# Reshaping an Antibody Fv Against a DUF6894 Domain Surface

The target is a DUF6894 domain-containing protein from *Methylobacterium*. The binder covers a surface with three parts. One is a strand offering Phe6, His7 and Ile8. Another is a run of loops from Asp10 to Leu22, where greasy residues (Leu14, Leu15, Pro17, Val20) sit among charged ones (Asp10, Arg12, Asp16, Glu18). The third is a pair of helical stretches carrying Glu31, Arg34, Leu35, Glu38, Ile39, Gln45 and Phe49.

Target sequence: MPRYHFHIIDGRTLLDPEGVELPDAAGARDEALRLVGEILRDPVQSVAFGSRWRLEATDSAGNLLLGLDLSLPVAAPAGG

The binder is an antibody Fv, a VH paired with a VL. Its residues are numbered sequentially along each chain, not by an antibody scheme, and always carry the label VH or VL; residues without a label belong to the target.

Starting design: VH: EVQLQQSGAELVRPGALVKLSCKASGFTSSHARIHWVKQRPEQGLELIGWIREYYGSTIYDPKFQDKASITADTSSNTAYLQLSSLTSEDTAVYYCARKYLFTPSYWGQGTTLTVSS VL: DIKMTQSPSSMSASLGESVTITCKASRDIRDVLSWYQQKPWKSPKTLIYYTDRLQDGVPSRFSGSGSGQDYSLTISSLESDDTATYYCLQGDSHPYTFGSGTKLELK

Modelled complex:
């Protein structure tokens, strides 16, 4: 199976040197979404990456397959 | 929260085979990576290997490639470590750990294996 | 295999002091370095991942730093609960390798 890497960028690139063997690029997209979902479901962990961060899924050659930009800006509630 | 519950202590004879288990619960992905770590009483920590549960792919430290077999049952969120041809050198505590982000981060309580004649 | 040289092997310190534990890798591990705390008869607990990122629930008096081959764990404002053995782990290249551990005792 091809190998895909899931890097996190939050002002600094956090490399995923090991990667994961997955069947194809569709599997890599599914894994990227699943990883982002796991991070977001844990509010302590999502705060650790700050209000703006990105996940990049790449193949073993470094070609970008999927980029997910997360923006969680704090806004005051209307009428608040 | 993520919890890893390991099977109970084992007392076995040399030459035997043993299978240890590690069950995950809480917010665990079915795509979790489970690592197995050995700690002998006078020694530090040694990585045995790991498994990616959903696809069953494994990586072993070469020292354990002929000693250990790591498997998983995704329907029960359980990983297994099988050790064969047991000797006194296999007497240790065995930990499982779930990878979070880049490194093993959520640890089980450990299983004590004693190999005694 | 990447060798992780951890020092010191043991140390004593007083409550309220700061201590630093170091790990040196035999080659560049691209910041993929974690720190673990293990108390007697307990499983390891993750303190820090990716050089300087605190794991959930770890007090900010634990901090990590380093790059390339040289990494440090600093524990400030020591408490009696910090008596433990500390390990580094490189996750850059298989097989992943632990440092040999540092036993920390509070006086």
């Amino acid at each position: 199976m091809p190998r895909y890497h899931f890097h996190i960028i939050d002002g600094r690139t956090l490399l995923d040197p090991e990667g994961v063997e997955l069947p194809d690029a569709a599997g890599a997209r599914d894994e990227a979404l699943r990883l982002v979902g796991e991070i977001l479901r844990d509010p302590v962990q999502s705060v650790a990456f700050g209000s703006r961060w990105r996940l990049e899924a790449t193949d073993s050659a470094g070609n970008l397959l999927l980029g997910l930009d997360l923006s969680l800006p704090v806004a005051a509630p209307a009428g608040g | 929260e993520v919890q890893l519950q390991q099977s109970g202590a084992e007392l076995v004879r040399p030459g035997a085979l043993v299978k240890l288990s590690c069950k995950a619960s809480g917010f665990t992905s079915s795509h979790a990576r489970i690592h197995w770590v050995k700690q002998r009483p006078e020694q530090g920590l040694e990585l045995i290997g790991w498994i990616r549960e959903y696809y069953g792919s494994t990586i072993y430290d070469p020292k354990f490639q002929d000693k250990a077999s790591i498997t998983a049952d995704t329907s029960s969120n359980t990983a297994y470590l099988q050790l064969s041809s047991l000797t006194s050198e296999d007497t240790a505590v065995y930990y499982c750990a779930r990878k979070y982000l880049f490194t093993p981060s959520y640890w089980g309580q450990g299983t004590t294996l004693t190999v005694s004649s | 295999d990447i060798k992780m040289t951890q020092s010191p092997s043991s140390m004593s310190a007083s409550l309220g002091e700061s201590v630093t534990i170091t790990c040196k890798a035999s080659r560049d591990i691209r910041d993929v370095l974690s720190w673990y705390q293990q108390k007697p008869w307990k499983s390891p607990k993750t303190l820090i991942y990716y050089t300087d990122r605190l794991q959930d629930g770890v007090p900010s008096r634990f901090s990590g730093s380093g790059s390339g081959q040289d990494y440090s764990l600093t524990i400030s404002s020591l408490e009696s609960d910090d008596t433990a053995t500390y390990y580094c782990l490189q996750g850059d290249s298989h097989p992943y390798t632990f440092g040999s551990g540092t036993k920390l005792e509070l006086k």

In the starting model, VH Arg52 forms a salt bridge with Glu31 and VH Arg98 one with Glu38, while VH Leu101 and VH Phe102 fill the greasy ground between helices and loops. On the other side, VL Arg53 pairs with Asp10, VL Asp52 pairs with Arg12, and VL Tyr50 lies over Leu14 and Leu15.

Every structure and every outcome below is a model's prediction; none has been measured. Each mutant is compared with the best design so far, and contacts of unchanged residues can shift a little between models.

## VL Y50F with VL G91S

Scoring VL Y50F together with VL G91S suggests unchanged binding to the target, so the starting design stays the best so far. VL Tyr50, in CDR-L2, packs on Arg12, Leu14 and Leu15, and its side chain hydrogen-bonds to the backbone of Leu15. Phe50 has no hydroxyl and loses that bond, but keeps the packing and adds a backbone hydrogen bond to Arg12. Residue 91 in CDR-L3 only grazes Pro17 either way. The retained aromatic ring probably matters more here than the hydroxyl.

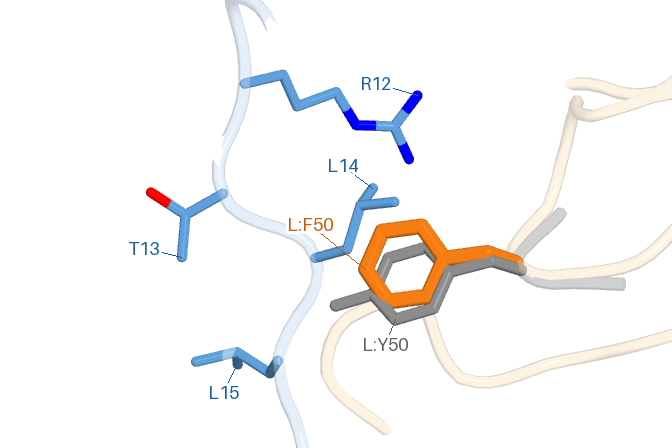
Close-up of VL Y50F with target residues Arg12, Thr13, Leu14 and Leu15; the old side chain is gray, the new one orange and the target's residues blue. Each close-up shows one of several predicted models, with close polar atoms joined by dashes; only those that persist from model to model count as bonds in the text.

## VH Y100N with VL D92Y

Binding of the target by this binder after VH Y100N and VL D92Y is predicted to improve, and the pair is carried forward. VH Tyr100, in CDR-H3, packs on Gln45; Asn100 makes no steady contact with the target. VL Asp92, in CDR-L3, only brushes Pro17, whereas Tyr92 packs against it. An aromatic ring suits a proline better than a charged carboxylate does, which may explain the gain, though the two substitutions were not separated.

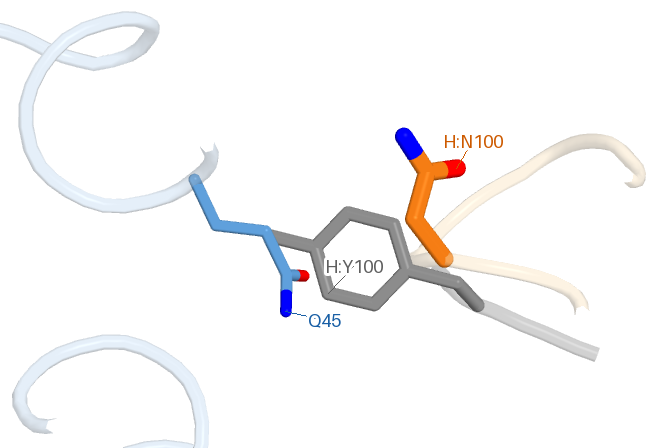
Close-up of VH Y100N with target residue Gln45.

## VL Y92W

For the VL Y92W mutant, the predicted strength of binding shrinks, and Tyr92 is kept. Trp92 still packs on Pro17 and reaches Leu15 as well, while VL Arg30 gives up its own packing on Leu15. VH His31 also gains packing on Arg34. The contacts alone do not account for the loss; one possibility is that the larger ring system crowds its neighbors.

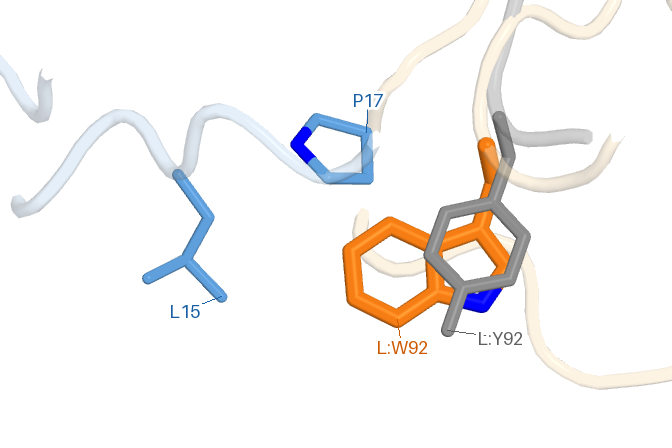
Close-up of VL Y92W with target residues Leu15 and Pro17.

## VH Y54V, VH L101S and VL Y92R

Introduced into this binder, the trio VH Y54V, VH L101S and VL Y92R is a predicted setback for binding, and none of it is carried forward. VH Leu101, in CDR-H3, packs on Leu35, but Ser101 hardly meets it. VL Arg92 trades Pro17 for Leu15, and VH Val54 loses a marginal contact with Arg34. New contacts appear in VL, including a salt bridge from VL Asp31 to Arg12, yet they do not rescue the prediction. A small polar serine is probably a poor partner for a leucine, but the mutant cannot show which substitution does the harm.

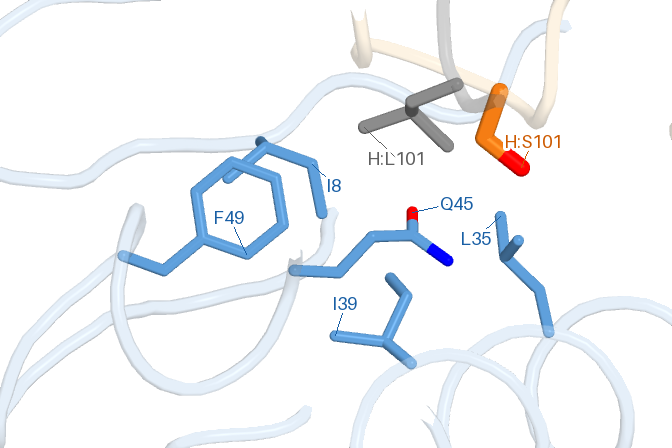
Close-up of VH L101S with target residues Ile8, Leu35, Ile39, Gln45 and Phe49.

## VH F27L, VH S30K and VL Y96D

Scoring VH F27L, VH S30K and VL Y96D together suggests much poorer binding to the target, and the best design so far is unchanged. Before the edits, VL Tyr96 hydrogen-bonds to Glu18, while VH Phe27 and VH Ser30 lie at the fringe of the helix bearing Glu38. Afterward, the model cannot place any of the three new residues reliably, so their contacts cannot be read. Asp96 would bring a negative charge toward Glu18, a plausible source of repulsion, but the blame cannot be divided.

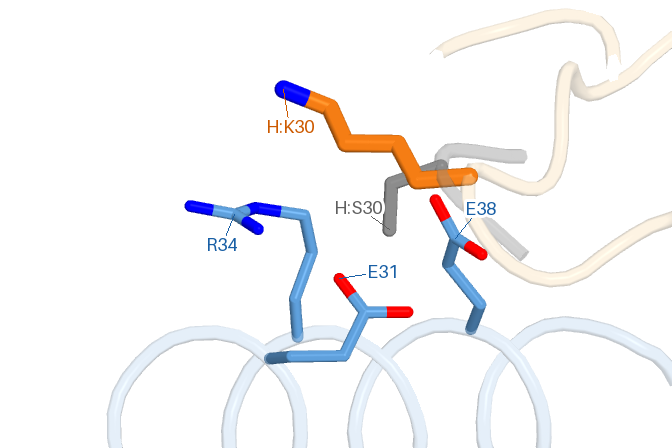
Close-up of VH S30K with target residues Glu31, Arg34 and Glu38.

## VH T28P, VL Y50F and VL G91R

Binding of the target by this binder after VH T28P, VL Y50F and VL G91R is predicted to improve, and all three are carried forward. VL Phe50 keeps the backbone hydrogen bond to Arg12 and the packing on Leu14, while losing Tyr50's contacts with Leu15. VH Pro28 has no steady contact, and VL Arg91 merely skims Pro17. Elsewhere, VL Asp31 gains a salt bridge with Arg12. That pairing of opposite charges may contribute, but the direct contacts do not reveal which substitution is responsible.

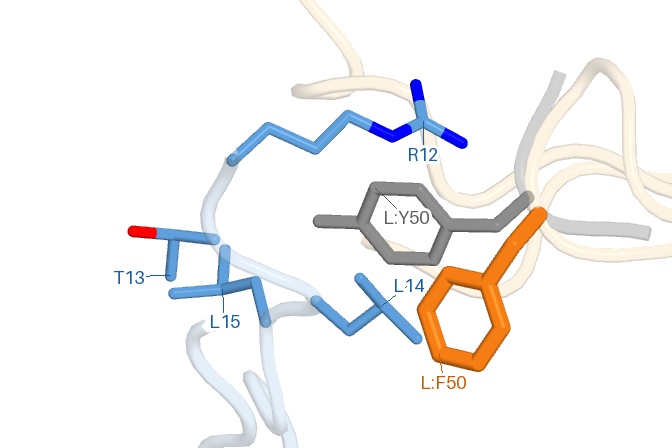
Close-up of VL Y50F with target residues Arg12, Thr13, Leu14 and Leu15.

## VH R52N

For the VH R52N mutant, the predicted strength of binding shrinks, so Arg52 stays. This CDR-H2 arginine packs on Val20 and forms a salt bridge with Glu31. Asn52 does neither, keeping only a slight touch on Val20. Nearby, VH Tyr55 loses its hydrogen bond to Glu31, and VH His31 its packing on Leu35. The likeliest reason is that asparagine, shorter and uncharged, cannot replace an arginine facing an acid.

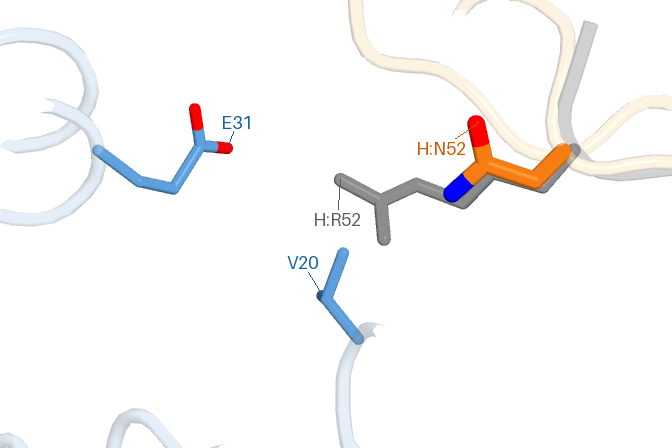
Close-up of VH R52N with target residues Val20 and Glu31.

## VH H31N, VH T103R and VL Y96F

Introduced into this binder, the combination of VH H31N, VH T103R and VL Y96F is a predicted setback for binding, and it is dropped. On paper it gains a good deal: VH Arg103 forms a salt bridge with Asp42 while still packing on Gln45, and VL Phe96 packs on Glu18. VH His31, in CDR-H1, had hydrogen-bonded to Glu31 and packed on it; Asn31 bonds to Glu38 instead. Losing the histidine's hold on Glu31 may count against the mutant, but the contacts as a whole do not explain the result.

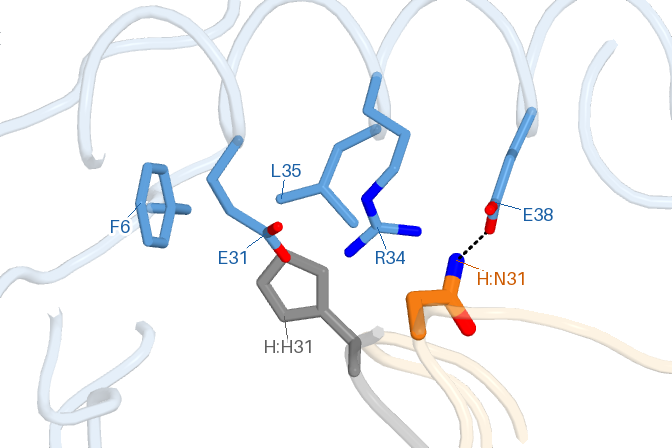
Close-up of VH H31N with target residues Phe6, Glu31, Arg34, Leu35 and Glu38.

## VH W50F

Scoring VH W50F suggests unchanged binding to the target, and Trp50 remains in the best design so far. Both aromatic side chains, in CDR-H2, pack on Glu18, so the smaller ring appears sufficient for this contact. The model also loses the salt bridge between VH Arg52 and Glu31, with no clear penalty in the prediction.

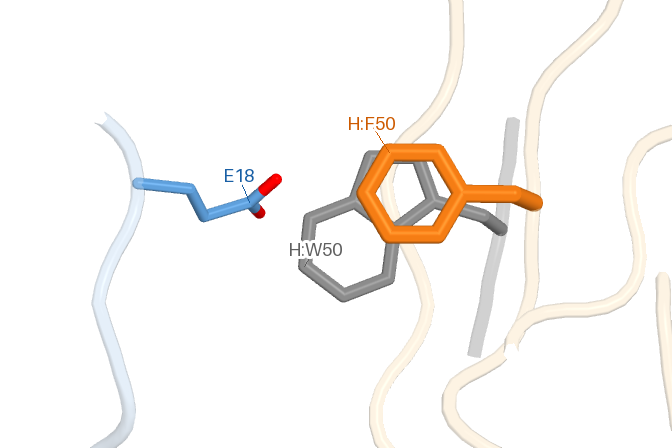
Close-up of VH W50F with target residue Glu18.

## VH S30N

Binding of the target by this binder after VH S30N is predicted to remain comparable, and Ser30 is retained. VH Ser30, in CDR-H1, hydrogen-bonds to Arg34, while Asn30 has no steady contact. VH His31 also loses its hydrogen bond to Glu31, and VH Phe102 its packing on Phe49. Since these losses leave the prediction about level, the bond from Ser30 to Arg34 is probably worth little.

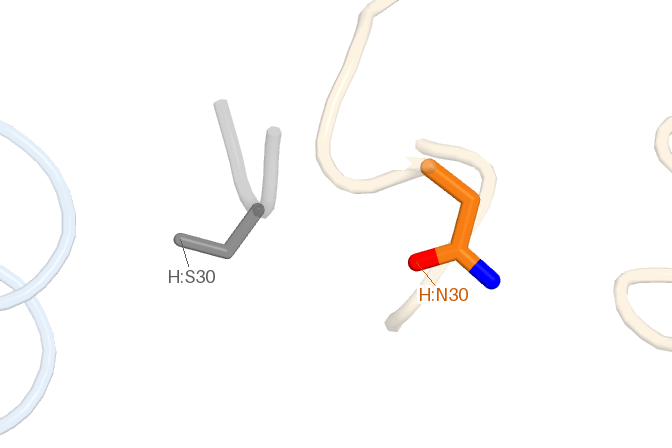
Close-up of VH S30N, with the old binder laid onto the new pose and no target residue close enough to be drawn.

## VH R52L

For the VH R52L mutant, the predicted strength of binding shrinks, and Arg52 is again kept. Leu52 still packs on Val20 but has no charge to offer Glu31. VH Trp50 and VH Tyr55 pick up contacts, while VH His31 loses its hold on Glu31 and Leu35, and VH Ser29 its hydrogen bond to Glu38. Greasy contact with Val20 seems unable to stand in for arginine's combination of length and charge.

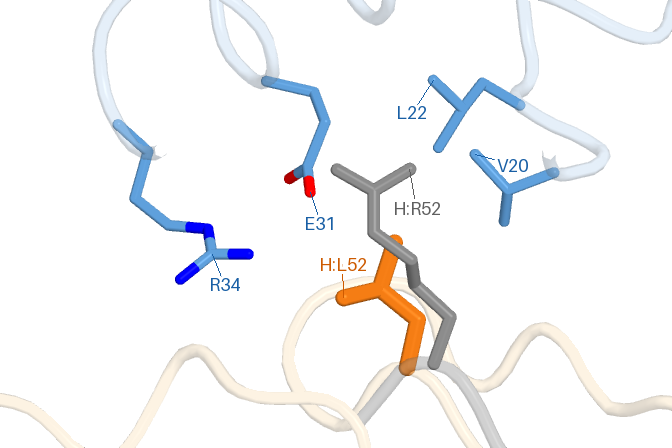
Close-up of VH R52L, with the old binder laid onto the new pose and target residues Val20, Leu22, Glu31 and Arg34.

## VL R53A

Introduced into this binder, VL R53A is a large predicted setback for binding, so Arg53 stays. This CDR-L2 arginine forms a salt bridge with Asp10 and packs on Leu14, despite lying near the like-charged Arg12. Ala53 makes no steady contact at all. A new salt bridge between VH Arg33 and Glu18 does not make up the difference. As a single substitution, it ties the loss directly to this side chain, probably through the missing charge and reach.

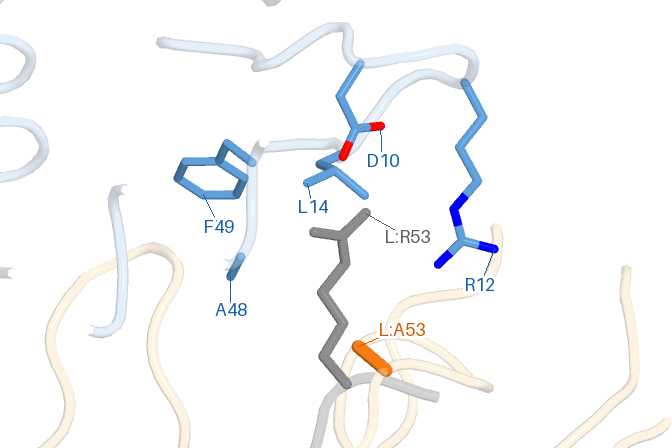
Close-up of VL R53A with target residues Asp10, Arg12, Leu14, Ala48 and Phe49.

## VH R52S

Scoring VH R52S suggests poorer binding to the target, and the substitution is not adopted. Ser52 has no steady contact, so both the packing on Val20 and the salt bridge with Glu31 disappear. VH Phe102 meanwhile exchanges Leu14 for Ile39. Serine is probably just too short, and lacks the charge, to do arginine's work here.

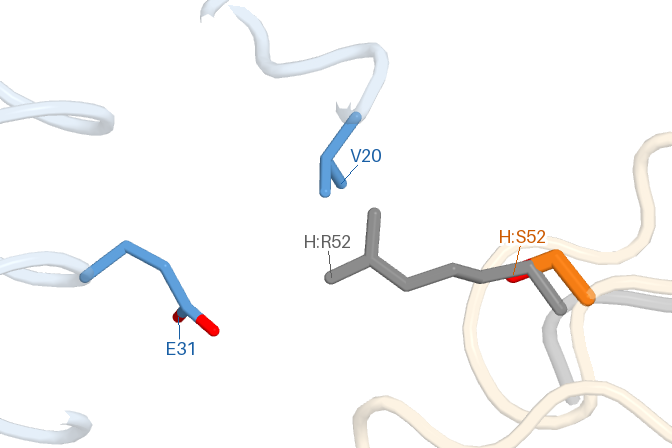
Close-up of VH R52S with target residues Val20 and Glu31.

## VL F50W

Binding of the target by this binder after VL F50W is predicted to deteriorate, and Phe50 is kept. Trp50 retains the backbone hydrogen bond to Arg12 and the packing on Leu14, and adds packing on Leu15. Nothing in these contacts explains the loss. Tryptophan's extra bulk may fit poorly at a position where tyrosine and phenylalanine are both accepted.

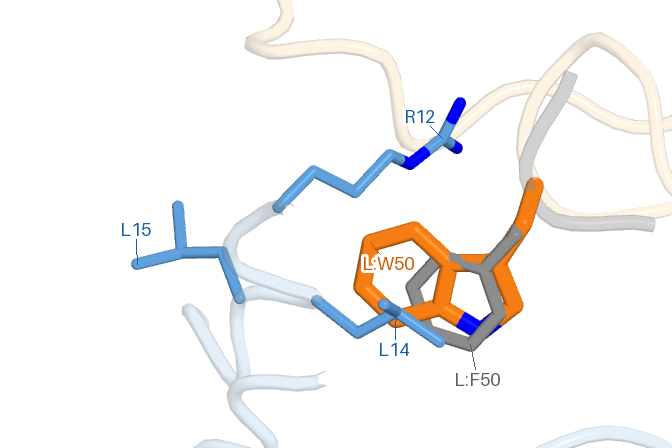
Close-up of VL F50W with target residues Arg12, Leu14 and Leu15.

## VH S57D

For the VH S57D mutant, the predicted strength of binding grows, and Asp57 is carried forward. Neither Ser57 nor Asp57, in CDR-H2, has a steady contact with the target. The changes lie elsewhere: VH Ser30 gains a backbone hydrogen bond to Glu38, and the side chain of VH Arg52 hydrogen-bonds to the backbone of Gly19. The benefit is therefore presumably indirect, and the contacts do not show how it arises.

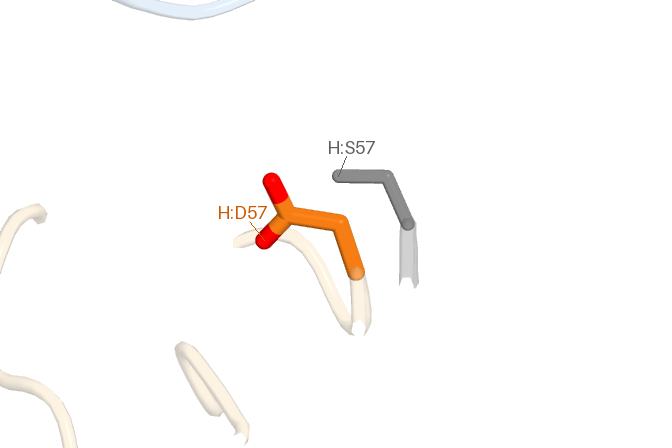
Close-up of VH S57D, with no target residue close enough to be drawn.

## VH L101V, VH F102I and VL D52V

Introduced into this binder, the set VH L101V, VH F102I and VL D52V is a predicted setback for binding, and it goes no further. VH Phe102 packs on His7, Ile8, Leu14 and Phe49; Ile102 keeps all but His7. VH Val101 moves from Asp16 to Leu35. VL Asp52 gives up its salt bridge with Arg12, since Val52 can only pack there, and VL Phe50 loses its backbone hydrogen bond to the same arginine. The lost charge pairing is a reasonable suspect, though the three substitutions were not tested apart.

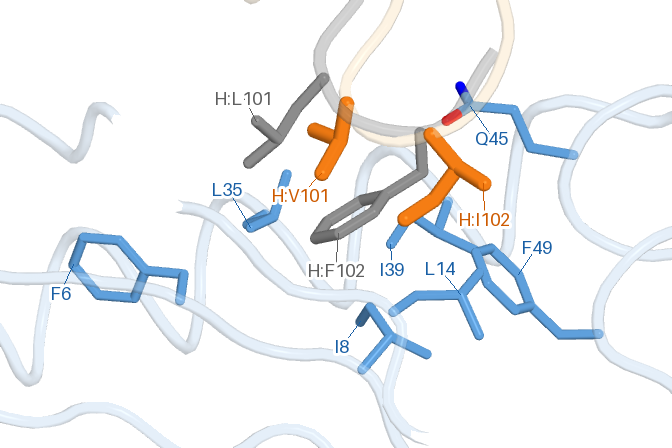
Close-up of VH F102I and VH L101V with target residues Phe6, Ile8, Leu14, Leu35, Ile39, Gln45 and Phe49.

## VH P28V, VL R53S and VL Y96F

Scoring VH P28V, VL R53S and VL Y96F together suggests much poorer binding to the target, and the best design so far stands. VL Ser53 hydrogen-bonds to Arg12 but loses the salt bridge with Asp10 and the packing on Leu14. VL Asp31 also loses its salt bridge with Arg12. VL Phe96 gains packing on Glu18, and VH Val28 has no steady contact. Loss of the arginine's charge is the likely main cause, given the result for VL R53A, but the other two substitutions may contribute.

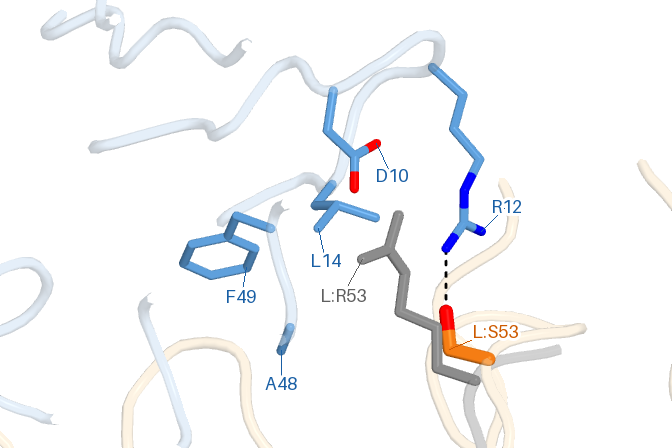
Close-up of VL R53S with target residues Asp10, Arg12, Leu14, Ala48 and Phe49.

## VH I59R

Binding of the target by this binder after VH I59R is predicted to improve, and Arg59 is carried forward. VH Ile59, in CDR-H2, barely reaches Glu18; Arg59 forms a salt bridge with it. The new side chain also lies near Arg3, a like charge that should be unfavorable. The attraction to Glu18 probably outweighs that repulsion.

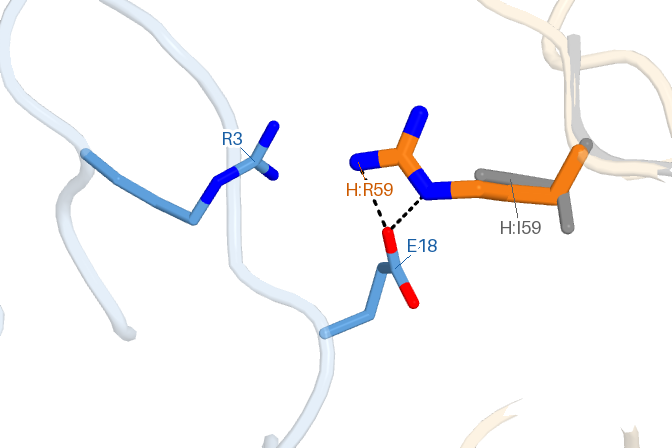
Close-up of VH I59R with target residues Arg3 and Glu18.

## The finished design

The last mutant is the overall best, and its predicted binding is far better than that of the starting design. It carries VH T28P, S57D, I59R and Y100N, and VL Y50F, G91R and D92Y.

Final design: VH: EVQLQQSGAELVRPGALVKLSCKASGFPSSHARIHWVKQRPEQGLELIGWIREYYGDTRYDPKFQDKASITADTSSNTAYLQLSSLTSEDTAVYYCARKNLFTPSYWGQGTTLTVSS VL: DIKMTQSPSSMSASLGESVTITCKASRDIRDVLSWYQQKPWKSPKTLIYFTDRLQDGVPSRFSGSGSGQDYSLTISSLESDDTATYYCLQRYSHPYTFGSGTKLELK

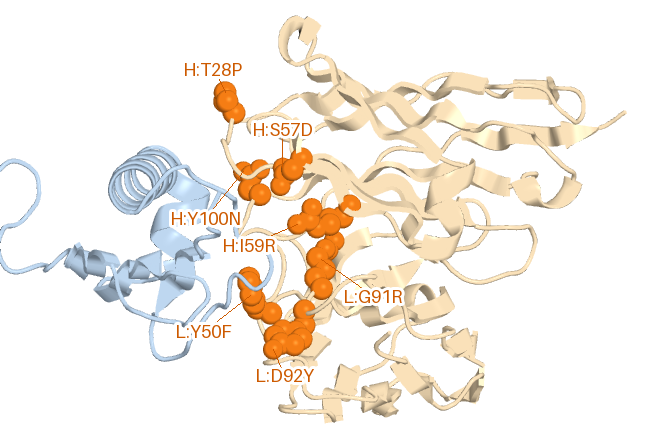
The whole final complex, with the target in pale blue, the binder in pale orange and the side chains that differ from the start as orange spheres.

## What this target wants from a binder

The predictions favor positive charge where the target is acidic. VL 53 makes the strongest case: arginine reaches Asp10 and Leu14, alanine alone is far worse, and serine is far worse in company. VH 52 also calls for arginine, since asparagine, leucine and serine each fail as single substitutions. Its salt bridge with Glu31 is not the whole story, because that contact is absent from the equally ranked VH W50F mutant and from the final model, where Arg52 instead bonds to the backbone of Gly19 and packs on Val20. At VH 59, arginine gains Glu18.

Around Arg12, acids are the natural partners. VL Asp31 and VL Asp52 both pair with it in the final model, although the cost of losing Asp52 was seen only alongside other changes.

The greasy loop favors aromatic side chains of moderate size. Phenylalanine serves at VL 50 and tyrosine at VL 92, while tryptophan is worse at both. VH 50 accepts tryptophan or phenylalanine against Glu18. In CDR-H3, it is prudent to keep VH Leu101 and VH Phe102, since every set that altered them lost ground, though neither was tested alone.

Some positions tolerate change or act indirectly. Serine and asparagine are equivalent at VH 30, and aspartate at VH 57 helps without touching the target. The parts played by VH Pro28, VH Asn100 and VL Arg91 remain unresolved, because each arrived with companions.

Above all, the predictions advise against trimming the arginines at VL 53 and VH 52, and against oversized rings at VL 50 and VL 92. They also counsel against judging a substitution by added contacts alone: several mutants gained contacts and were still predicted to bind less well.